The starting design was an antibody Fv modelled against a HicA family addiction module toxin. All structures and binding outcomes here came from computational prediction, and nothing was measured in an assay.

Target: MPPRLTVREVIRLLETDGWYLVATKCSHRQYKHEIKAGRVTVAGKPSEEVAPGTPNSTLKQSGLKE

Starting Fv: VH: QVQLVQSGAEVKKPGSSVKVSCKASGGTFNYYPTSWVRQAPGQGLEWMGWIIIFSGATNYAQKFQGRVIITADESSNTAYMELNSLKSEDTAVYYCAKRNIEEIDLSNYRSLSALGIWGQGTMVTVSS VL: DIVLTQTPLSLPVSLGDQASISCRSSQSFVDSDGNNLFHWYLQKPGQSPKLLIYKASNRASGVPDRFSGSGSGTDFTLKISRVEAEDLGVYFCSQLGLRNRWTFGAGTKLELK

Predicted complex (target, then binder):
């Protein structure tokens, strides 16, 4: 099985690409990029593992994966 | 009110390393970059890199790639900058700095996109 | 990476003069809301840099209205309508690039004639 990413690890990937936090509500963090359009939401506590597919979907929305 | 307090001045020999600390206090958004910027005497500002304390994510200026290591300790809200293989040209004041972040309401923030919060600076002198 | 060319490098003035400092960027960079990611700082001797103008034209809190920033694209200007003694020091332009990489201009020393 491919390794699961934690919420913190997904956030780290976003931050490395230049996404930054603009809102936090009920364990949902919204990120913007200075140049890329739209917002990306990451749900869950930092230490929690995300469901298999969730990191793929988040990475596609952020433009980190095609 | 966020404050950045840096470690004290250091005198180093060529070829050695230095590690400067930067502790945030008074409320902090660990989700935003902490940048390191240096200034040689009488010279301009050079951005060295950043770290996001929460995640450990880093980015380095190309000039310093391979010589600088930026780390963090989330539990102490502290960032560190280590510069290796020191030369006399590395004599400078080393600053940490963070973006101004304004809380619009309980759930939303606005960034000024500028480095408005600066530490007091740490003088590092490299001499024989 | 972005290169900022700041002119002049030294600007001698008399108190009460108008001062104008230019900064040219090698690359335009705007955020998703169309704001220029371009800023101005003042550094007085023995002090950390202080933010004056953010996003090209917005004065930071506590900055007097004699300071104004203008420009867009690659050409930016800082003006001081009437120089006061407390305005002396070194002015830096800066620009934020991709992945939050910062660039600074070489600085302009505002000094008395």
């Amino acid at each position: 099985m491919p390794p699961r990413l934690t919420v913190r690890e997904v956030i780290r990937l976003l931050e490395t690409d230049g996404w930054y936090l603009v809102a936090t509500k009920c364990s949902h963090r919204q990120y913007k990029h200075e140049i890329k359009a739209g917002r990306v939401t990451v749900a869950g506590k930092p230490s929690e593992e995300v469901a298999p597919g969730t990191p793929n979907s988040t990475l596609k929305q952020s433009g980190l994966k095609e | 009110q966020v404050q950045l307090v840096q470690s004290g001045a250091e005198v180093k020999k060529p070829g050695s390393s230095v590690k400067v600390s930067c502790k945030a206090s008074g409320g902090t958004f660990n989700y935003y970059p902490t940048s390191w910027v240096r200034q040689a005497p009488g010279q301009g500002l050079e951005w060295m890199g950043w770290i996001i304390i929460f995640s450990g994510a880093t980015n380095y200026a190309q000039k310093f790639q391979g010589r600088v290591i930026i780390t963090a300790d989330e539990s102490s809200n502290t960032a560190y900058m280590e510069l290796n293989s020191l030369k006399s040209e590395d004599t400078a004041v080393y600053y940490c700095a963070k973006r101004n972040i304004e809380e619009i309401d309980l759930s939303n923030y606005r960034s000024l996109s500028a480095l408005g919060i600066w530490g007091q600076g740490t003088m590092v002198t490299v001499s024989s | 990476d972005i290169v900022l060319t700041q002119t002049p490098l030294s600007l001698p003035v008399s108190l009460g003069d108008q001062a104008s400092i230019s900064c040219r960027s090698s690359q335009s960079f705007v955020d998703s809301d169309g704001n220029n990611l371009f800023h101005w700082y003042l550094q007085k001797p023995g002090q950390s840099p202080k933010l004056l103008i953010y996003k090209a034209s917005n004065r930071a809190s506590g900055v007097p209205d004699r300071f104004s920033g203008s420009g867009s694209g690659t050409d930016f200007t800082l003006k001081i309508s009437r120089v006061e003694a407390e305005d002396l020091g070194v002015y830096f332009c800066s620009q934020l690039g991709l992945r939050n990489r910062w660039t600074f201009g070489a600085g302009t020393k505002l000094e008395l004639k």

Binder residues carry H: (heavy) or L: (light), numbered sequentially along each chain; unprefixed residues are the target's. CDR-H2 lay against the helix bearing Arg8, Ile11, Arg12 and Glu15. CDR-H1 touched Leu21 and Arg29, CDR-H3 paired backbone to backbone with the strand at Val22 and Thr24, and the light chain gathered around Lys32, Glu34 and Ile35. This design was the first template, meaning the running best against which each candidate was compared.

## Candidate 1

H:Y32F/H:S55N/H:S107R was predicted to impair binding severely. No reliable pose emerged, so the cause was unclear. In the template, H:Tyr32 had hydrogen-bonded to the Leu21 backbone, H:Ser55 to Arg12 and Glu15, and H:Ser107 to Thr24. Losing the tyrosine hydroxyl or crowding either serine site could have mattered.

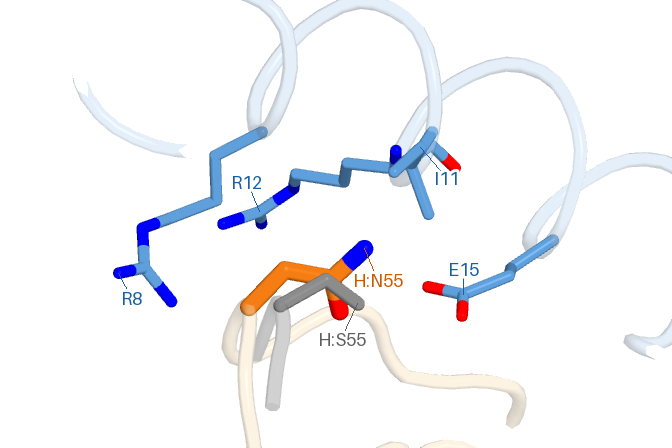
H:S55N overlaid on the template pose near Arg8, Ile11, Arg12 and Glu15, with the old side chain gray, the new orange and target residues blue. These views use one predicted model apiece and draw its polar contacts as dashes; the discussion ignores those that don't recur across predictions.

## Candidate 2

With H:Y32S/L:R99Y, predicted affinity was far lower, and the complex could not be modelled confidently. The mutations removed the CDR-H1 ring resting on Leu21 and the CDR-L3 charge paired with Asp17; their effects could not be separated.

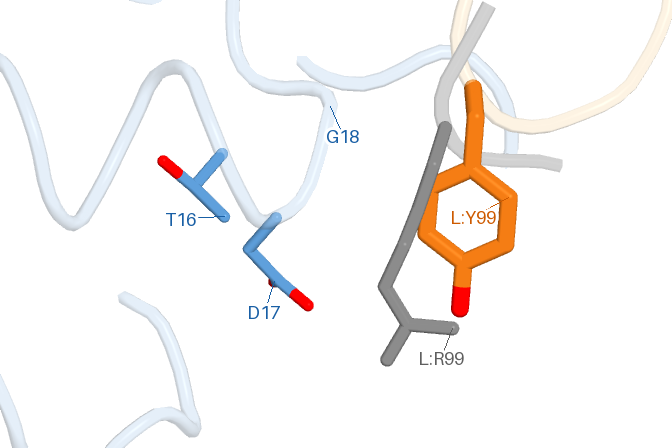
L:R99Y beside Thr16, Asp17 and Gly18.

## Candidate 3

H:I52T/L:V30L was predicted to improve binding and became the template. In CDR-H2, H:Ile52 had only leaned against Glu15, whereas threonine kept that packing and added a hydrogen bond. A similarly branched side chain with a hydroxyl suits a carboxylate neighbor, making this the likelier contributor, since L:Leu30 just grazed Ile35, as valine had.

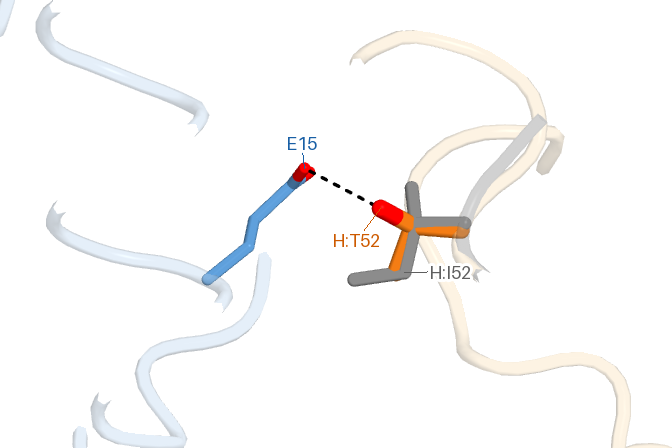
H:I52T next to Glu15.

## Candidate 4

H:S113T/L:F29W was expected to reduce affinity sharply. H:Ser113 had hydrogen-bonded to Glu34 and L:Phe29 had packed against Ile35, but neither larger replacement held a steady contact. L:Arg99 also lost Asp17, suggesting that added bulk unsettled this side of the interface.

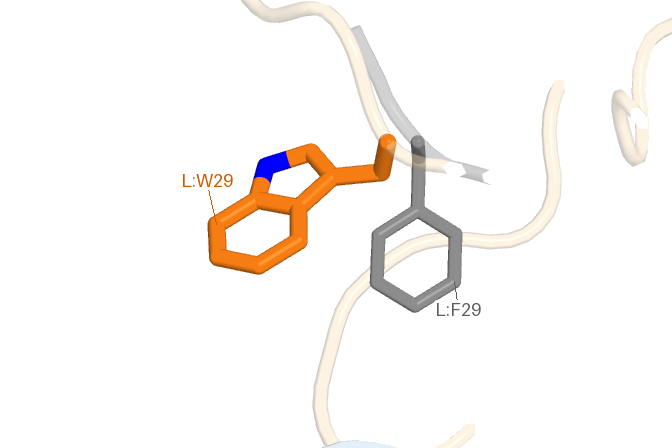
L:F29W, with the old binder overlaid on the new pose and no target residue close enough to draw.

## Candidate 5

H:Y31F/H:G56P was predicted to be highly damaging, and gave no trustworthy pose. H:Tyr31 had packed on Leu21 and Arg29 and hydrogen-bonded to the latter, while the H:Gly56 backbone had bonded to Arg12. Phenylalanine lacks the hydroxyl, and proline restricts the backbone and has no amide hydrogen, so either could have been responsible.

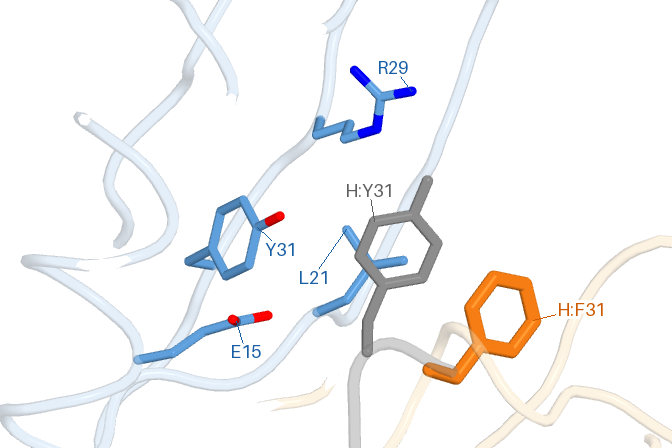
H:Y31F overlaid on the template pose near the target's Glu15, Leu21, Arg29 and Tyr31.

## Candidate 6

Predicted affinity was lower for L:L37Y/L:L96D. Both leucines had packed against Glu34; now the tyrosine only brushed Arg39, and the aspartate, possibly repelled by Glu34, had no stable partner. The pose shifted, adding some heavy-chain packing but breaking the CDR-H2 backbone bonds to Arg8 and Arg12.

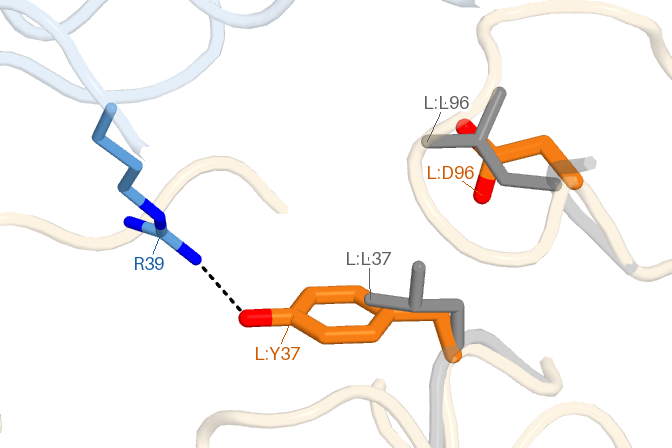
L:L37Y/L:L96D near Arg39, with the old binder overlaid on the new pose.

## Candidate 7

H:Y31W/H:Y109W/L:S32T was predicted to impair binding. H:Trp31 still lay against Arg29 but lost the hydrogen bond and the Leu21 contact. H:Trp109 exchanged a backbone bond to Val22 for broad packing around Ala23 to Lys25, and L:Thr32 lost serine's backbone bond to Glu34. Light-chain packing on Ile35 also went. The extra aromatic surface apparently did not repay these losses.

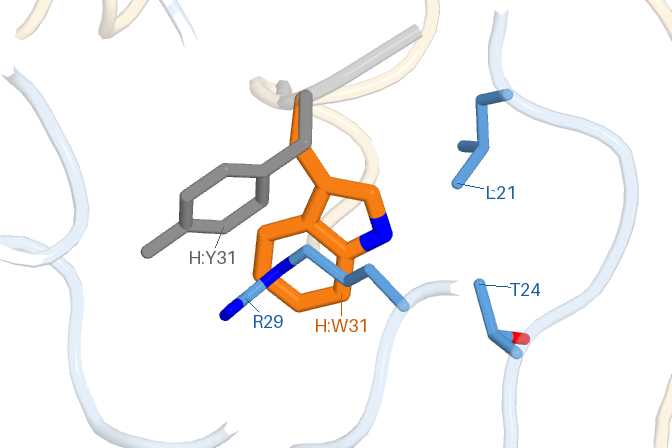
H:Y31W near Leu21, Thr24 and Arg29, with the old binder overlaid on the new pose.

## Candidate 8

L:D33A/L:L98R was predicted to be tolerated, with essentially no change, and the template stayed. Alanine gave up a salt bridge to Lys32, and arginine hardly reached Ile35, where leucine had packed. Both contacts seemed dispensable in this template.

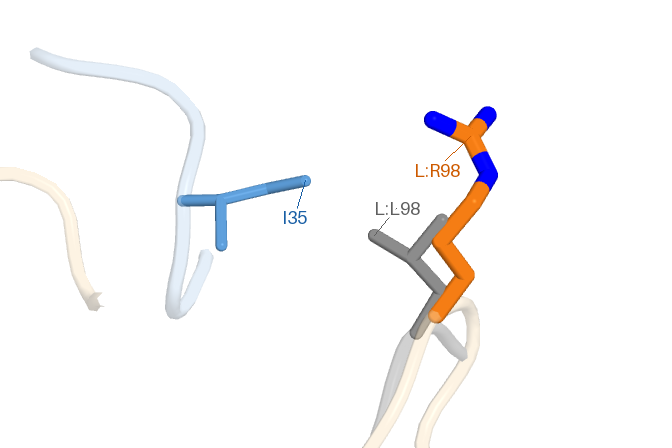
L:L98R beside Ile35.

## Candidate 9

H:S55G/L:D31L was expected to reduce affinity greatly, leaving no dependable pose. Glycine removed the hydroxyl that had bonded to Glu15. Leucine removed a negative charge sitting close to Glu34, which might have seemed helpful, but any benefit was invisible in this pair.

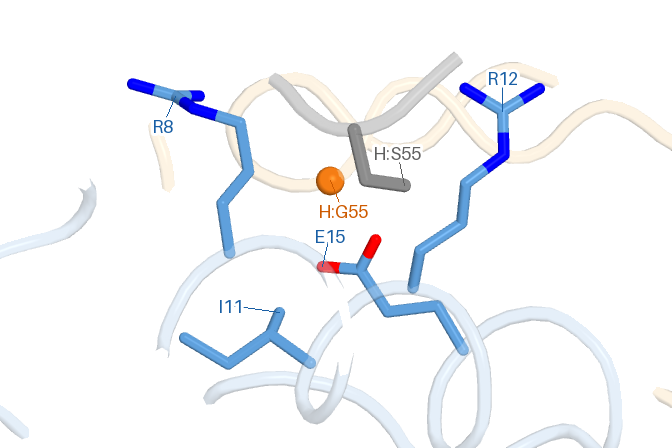
H:S55G near Arg8, Ile11, Arg12 and Glu15.

## Candidate 10

The CDR-H3 pair H:N100G/H:N108Y was expected to enhance affinity and was carried forward. H:Asn108 had only skimmed the target, whereas tyrosine packed on Lys25, whose long aliphatic stem suits an aromatic ring. H:100 made no steady contact either way, though glycine may have let the loop adjust. H:Ser111 gained a bond to the Leu21 backbone, while L:Phe29 lost Ile35 and L:Arg99 lost Asp17.

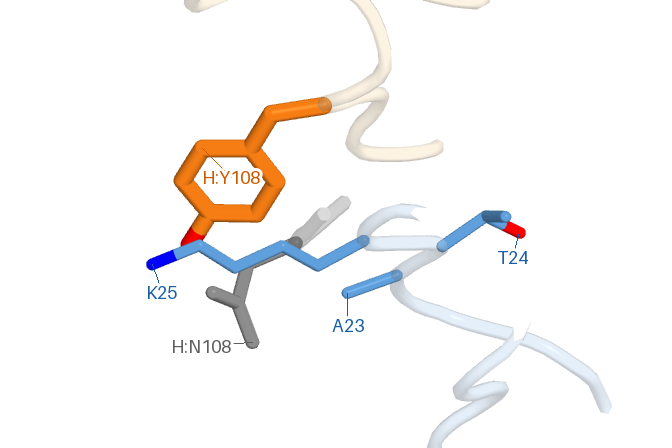
H:N108Y near Ala23, Thr24 and Lys25, with the old binder overlaid on the new pose.

## Candidate 11

For H:Y31R/L:R99M, predicted affinity was much lower. H:Tyr31 had by now been packing on Ile11 and Arg29; arginine held neither, plausibly because it faced another positive charge. L:Met99 traded a bond to the Thr16 backbone for packing on Asp17, and H:Ser111 lost its bond to Leu21.

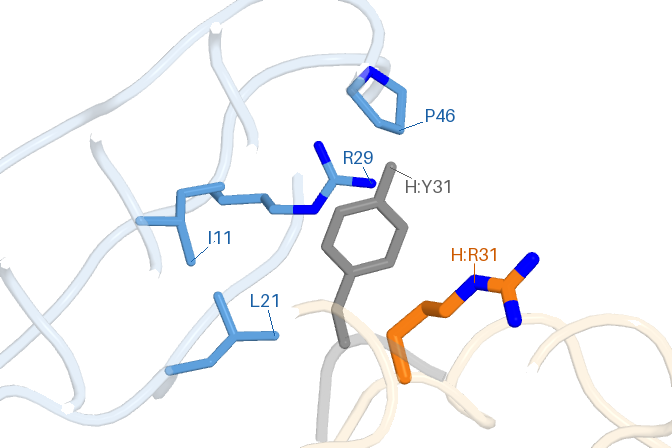
H:Y31R near Ile11, Leu21, Arg29 and Pro46.

## Candidate 12

H:T52Y/L:R99Y was predicted to be very damaging. H:Tyr52 still packed on Glu15, but hydrogen-bonded to the Trp19 backbone instead. L:Tyr99 left the Thr16 backbone to rest on Asp17. H:Tyr31 lost Ile11, and the bonds from H:Tyr32 to Thr24 and H:Ser111 to Leu21 disappeared, as though the large ring at H:52 had displaced the heavy chain.

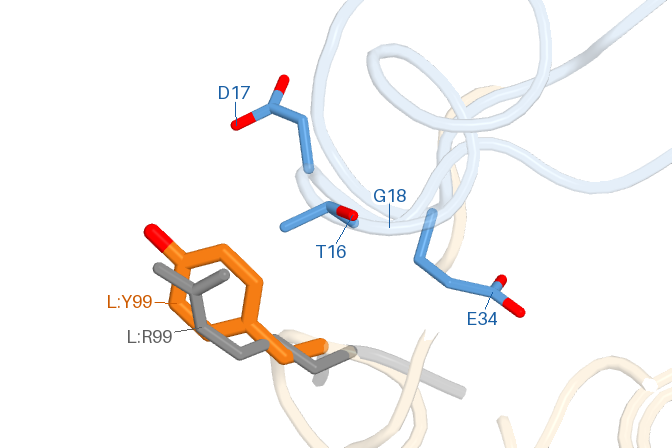
L:R99Y near Thr16, Asp17, Gly18 and Glu34.

## Candidate 13

H:F54T/L:S32N/L:R99Y was predicted to be advantageous and became the template. H:Thr54 kept the backbone bond to Arg8 and the Pro46 contact. It gave up packing on Arg8 and Ile11, but H:Ser55 now reached Ile11. L:Asn32 retained serine's bonds to the His33 and Glu34 backbone and added one to that of Lys36, a good use of an amide beside a loop.

L:Tyr99 exchanged the Thr16 bond for packing on Asp17 and Gly18. Its presence here suggested that the losses in candidates 2 and 12 came from its partner mutations, although the background differed.

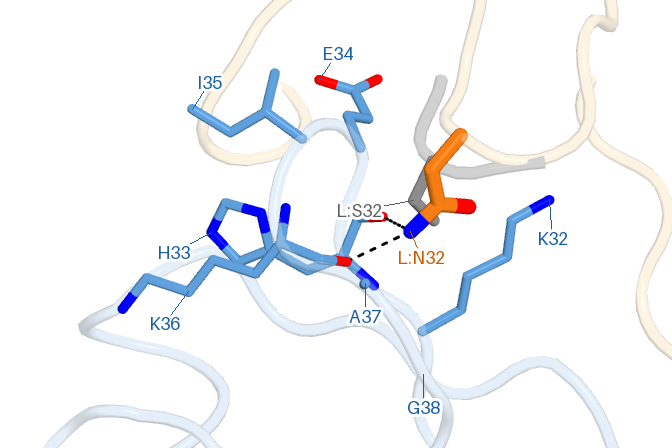
L:S32N beside the target stretch from Lys32 to Gly38.

## Candidate 14

H:T52H/L:D31E was predicted to impair binding heavily, with no credible pose. H:Thr52 had bonded to Glu15, and L:Asp31 had by this stage formed a salt bridge with Lys32. Histidine is bulkier and glutamate longer, so either may have spoiled a close fit.

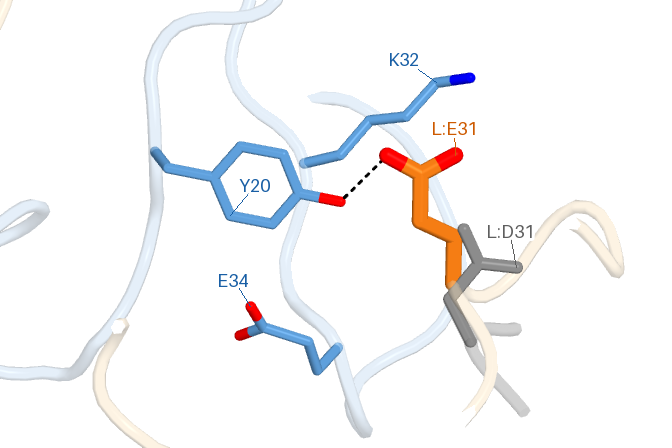
L:D31E near Tyr20, Lys32 and Glu34.

## Candidate 15

Predicted affinity fell steeply with H:G56I/L:N100T. H:Ile56 preserved the backbone bond to Arg12, but L:Thr100 lost asparagine's packing on Tyr20 and only brushed Glu34. H:Tyr31 also came away from Ile11, Arg29 and Pro46, an indirect loss that the local contacts did not explain.

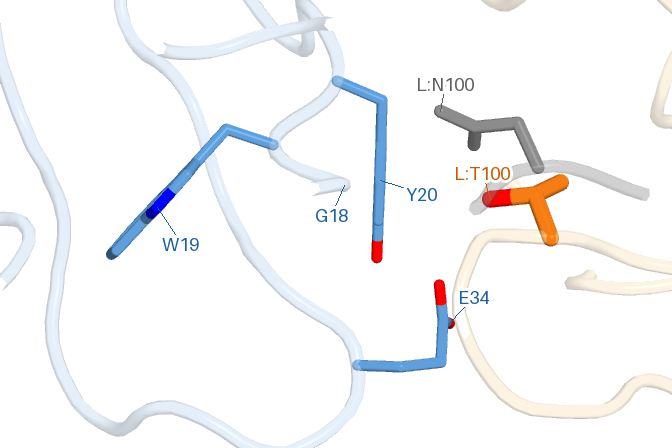
L:N100T near Gly18, Trp19, Tyr20 and Glu34.

## Candidate 16

H:T54D/L:L30H/L:N100H was expected to reduce affinity markedly. H:Asp54 kept the Arg8 bond and swapped Pro46 packing for a salt bridge to Arg29. L:His100 stayed on Tyr20 and added a bond to Glu34, while L:30 remained marginal. However, H:Tyr31 and H:Ser55 both lost Ile11, and H:Tyr32 lost Thr24. The new polar contacts may have come at the cost of the heavy chain's fit.

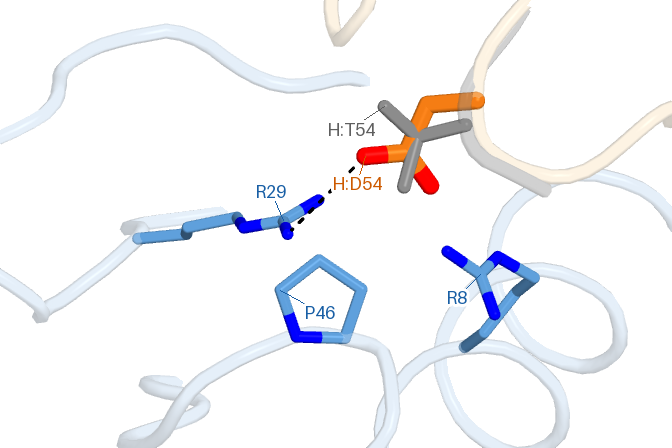
H:T54D near Arg8, Arg29 and Pro46.

## The resulting design

Candidate 13 was the best overall, carrying H:I52T/H:F54T/H:N100G/H:N108Y and L:V30L/L:S32N/L:R99Y. Its predicted affinity was far higher than that of the starting design, though the modelled interface was only moderately confident.

Final Fv: VH: QVQLVQSGAEVKKPGSSVKVSCKASGGTFNYYPTSWVRQAPGQGLEWMGWITITSGATNYAQKFQGRVIITADESSNTAYMELNSLKSEDTAVYYCAKRGIEEIDLSYYRSLSALGIWGQGTMVTVSS VL: DIVLTQTPLSLPVSLGDQASISCRSSQSFLDNDGNNLFHWYLQKPGQSPKLLIYKASNRASGVPDRFSGSGSGTDFTLKISRVEAEDLGVYFCSQLGLYNRWTFGAGTKLELK

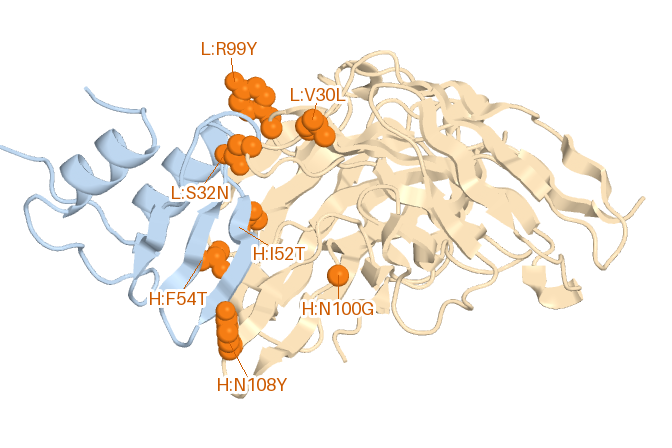
The final complex, with the target pale blue, the binder pale orange and side chains differing from the start as orange spheres.

## What the target wants

Because mutations always came in groups, individual preferences remained inferences. Along the helix, the predictions favored compact CDR-H2 residues: hydroxyls at H:52 and H:55 for Glu15, threonine at H:54 against Pro46, and glycine at H:56, with backbone bonds to Arg8 and Arg12. Framework H:Glu74 supplied a salt bridge to Arg8.

Across the strands, they favored tyrosines at H:31 against Ile11, Arg29 and Pro46, at H:32 against Leu21 and Thr24, and at H:108 against Lys25. H:Ser107, H:Tyr109 and H:Ser111 paired with the target backbone at Cys26, Thr24 and Val22.

On the light chain, the favored arrangement had aspartate at L:31 for Lys32, asparagine at L:32 for the loop backbone, leucines at L:37 and L:96 against Glu34, and asparagine at L:100 against Tyr20. Tyrosine fitted at L:99, while L:33 and L:98 appeared more forgiving.

The predictions argued against replacing H:Tyr31 or H:Tyr32, putting rings at H:52, enlarging H:56, or placing an acid at L:96 near Glu34. They also disfavored buying a new salt bridge or more aromatic surface at the price of existing packing and backbone hydrogen bonds.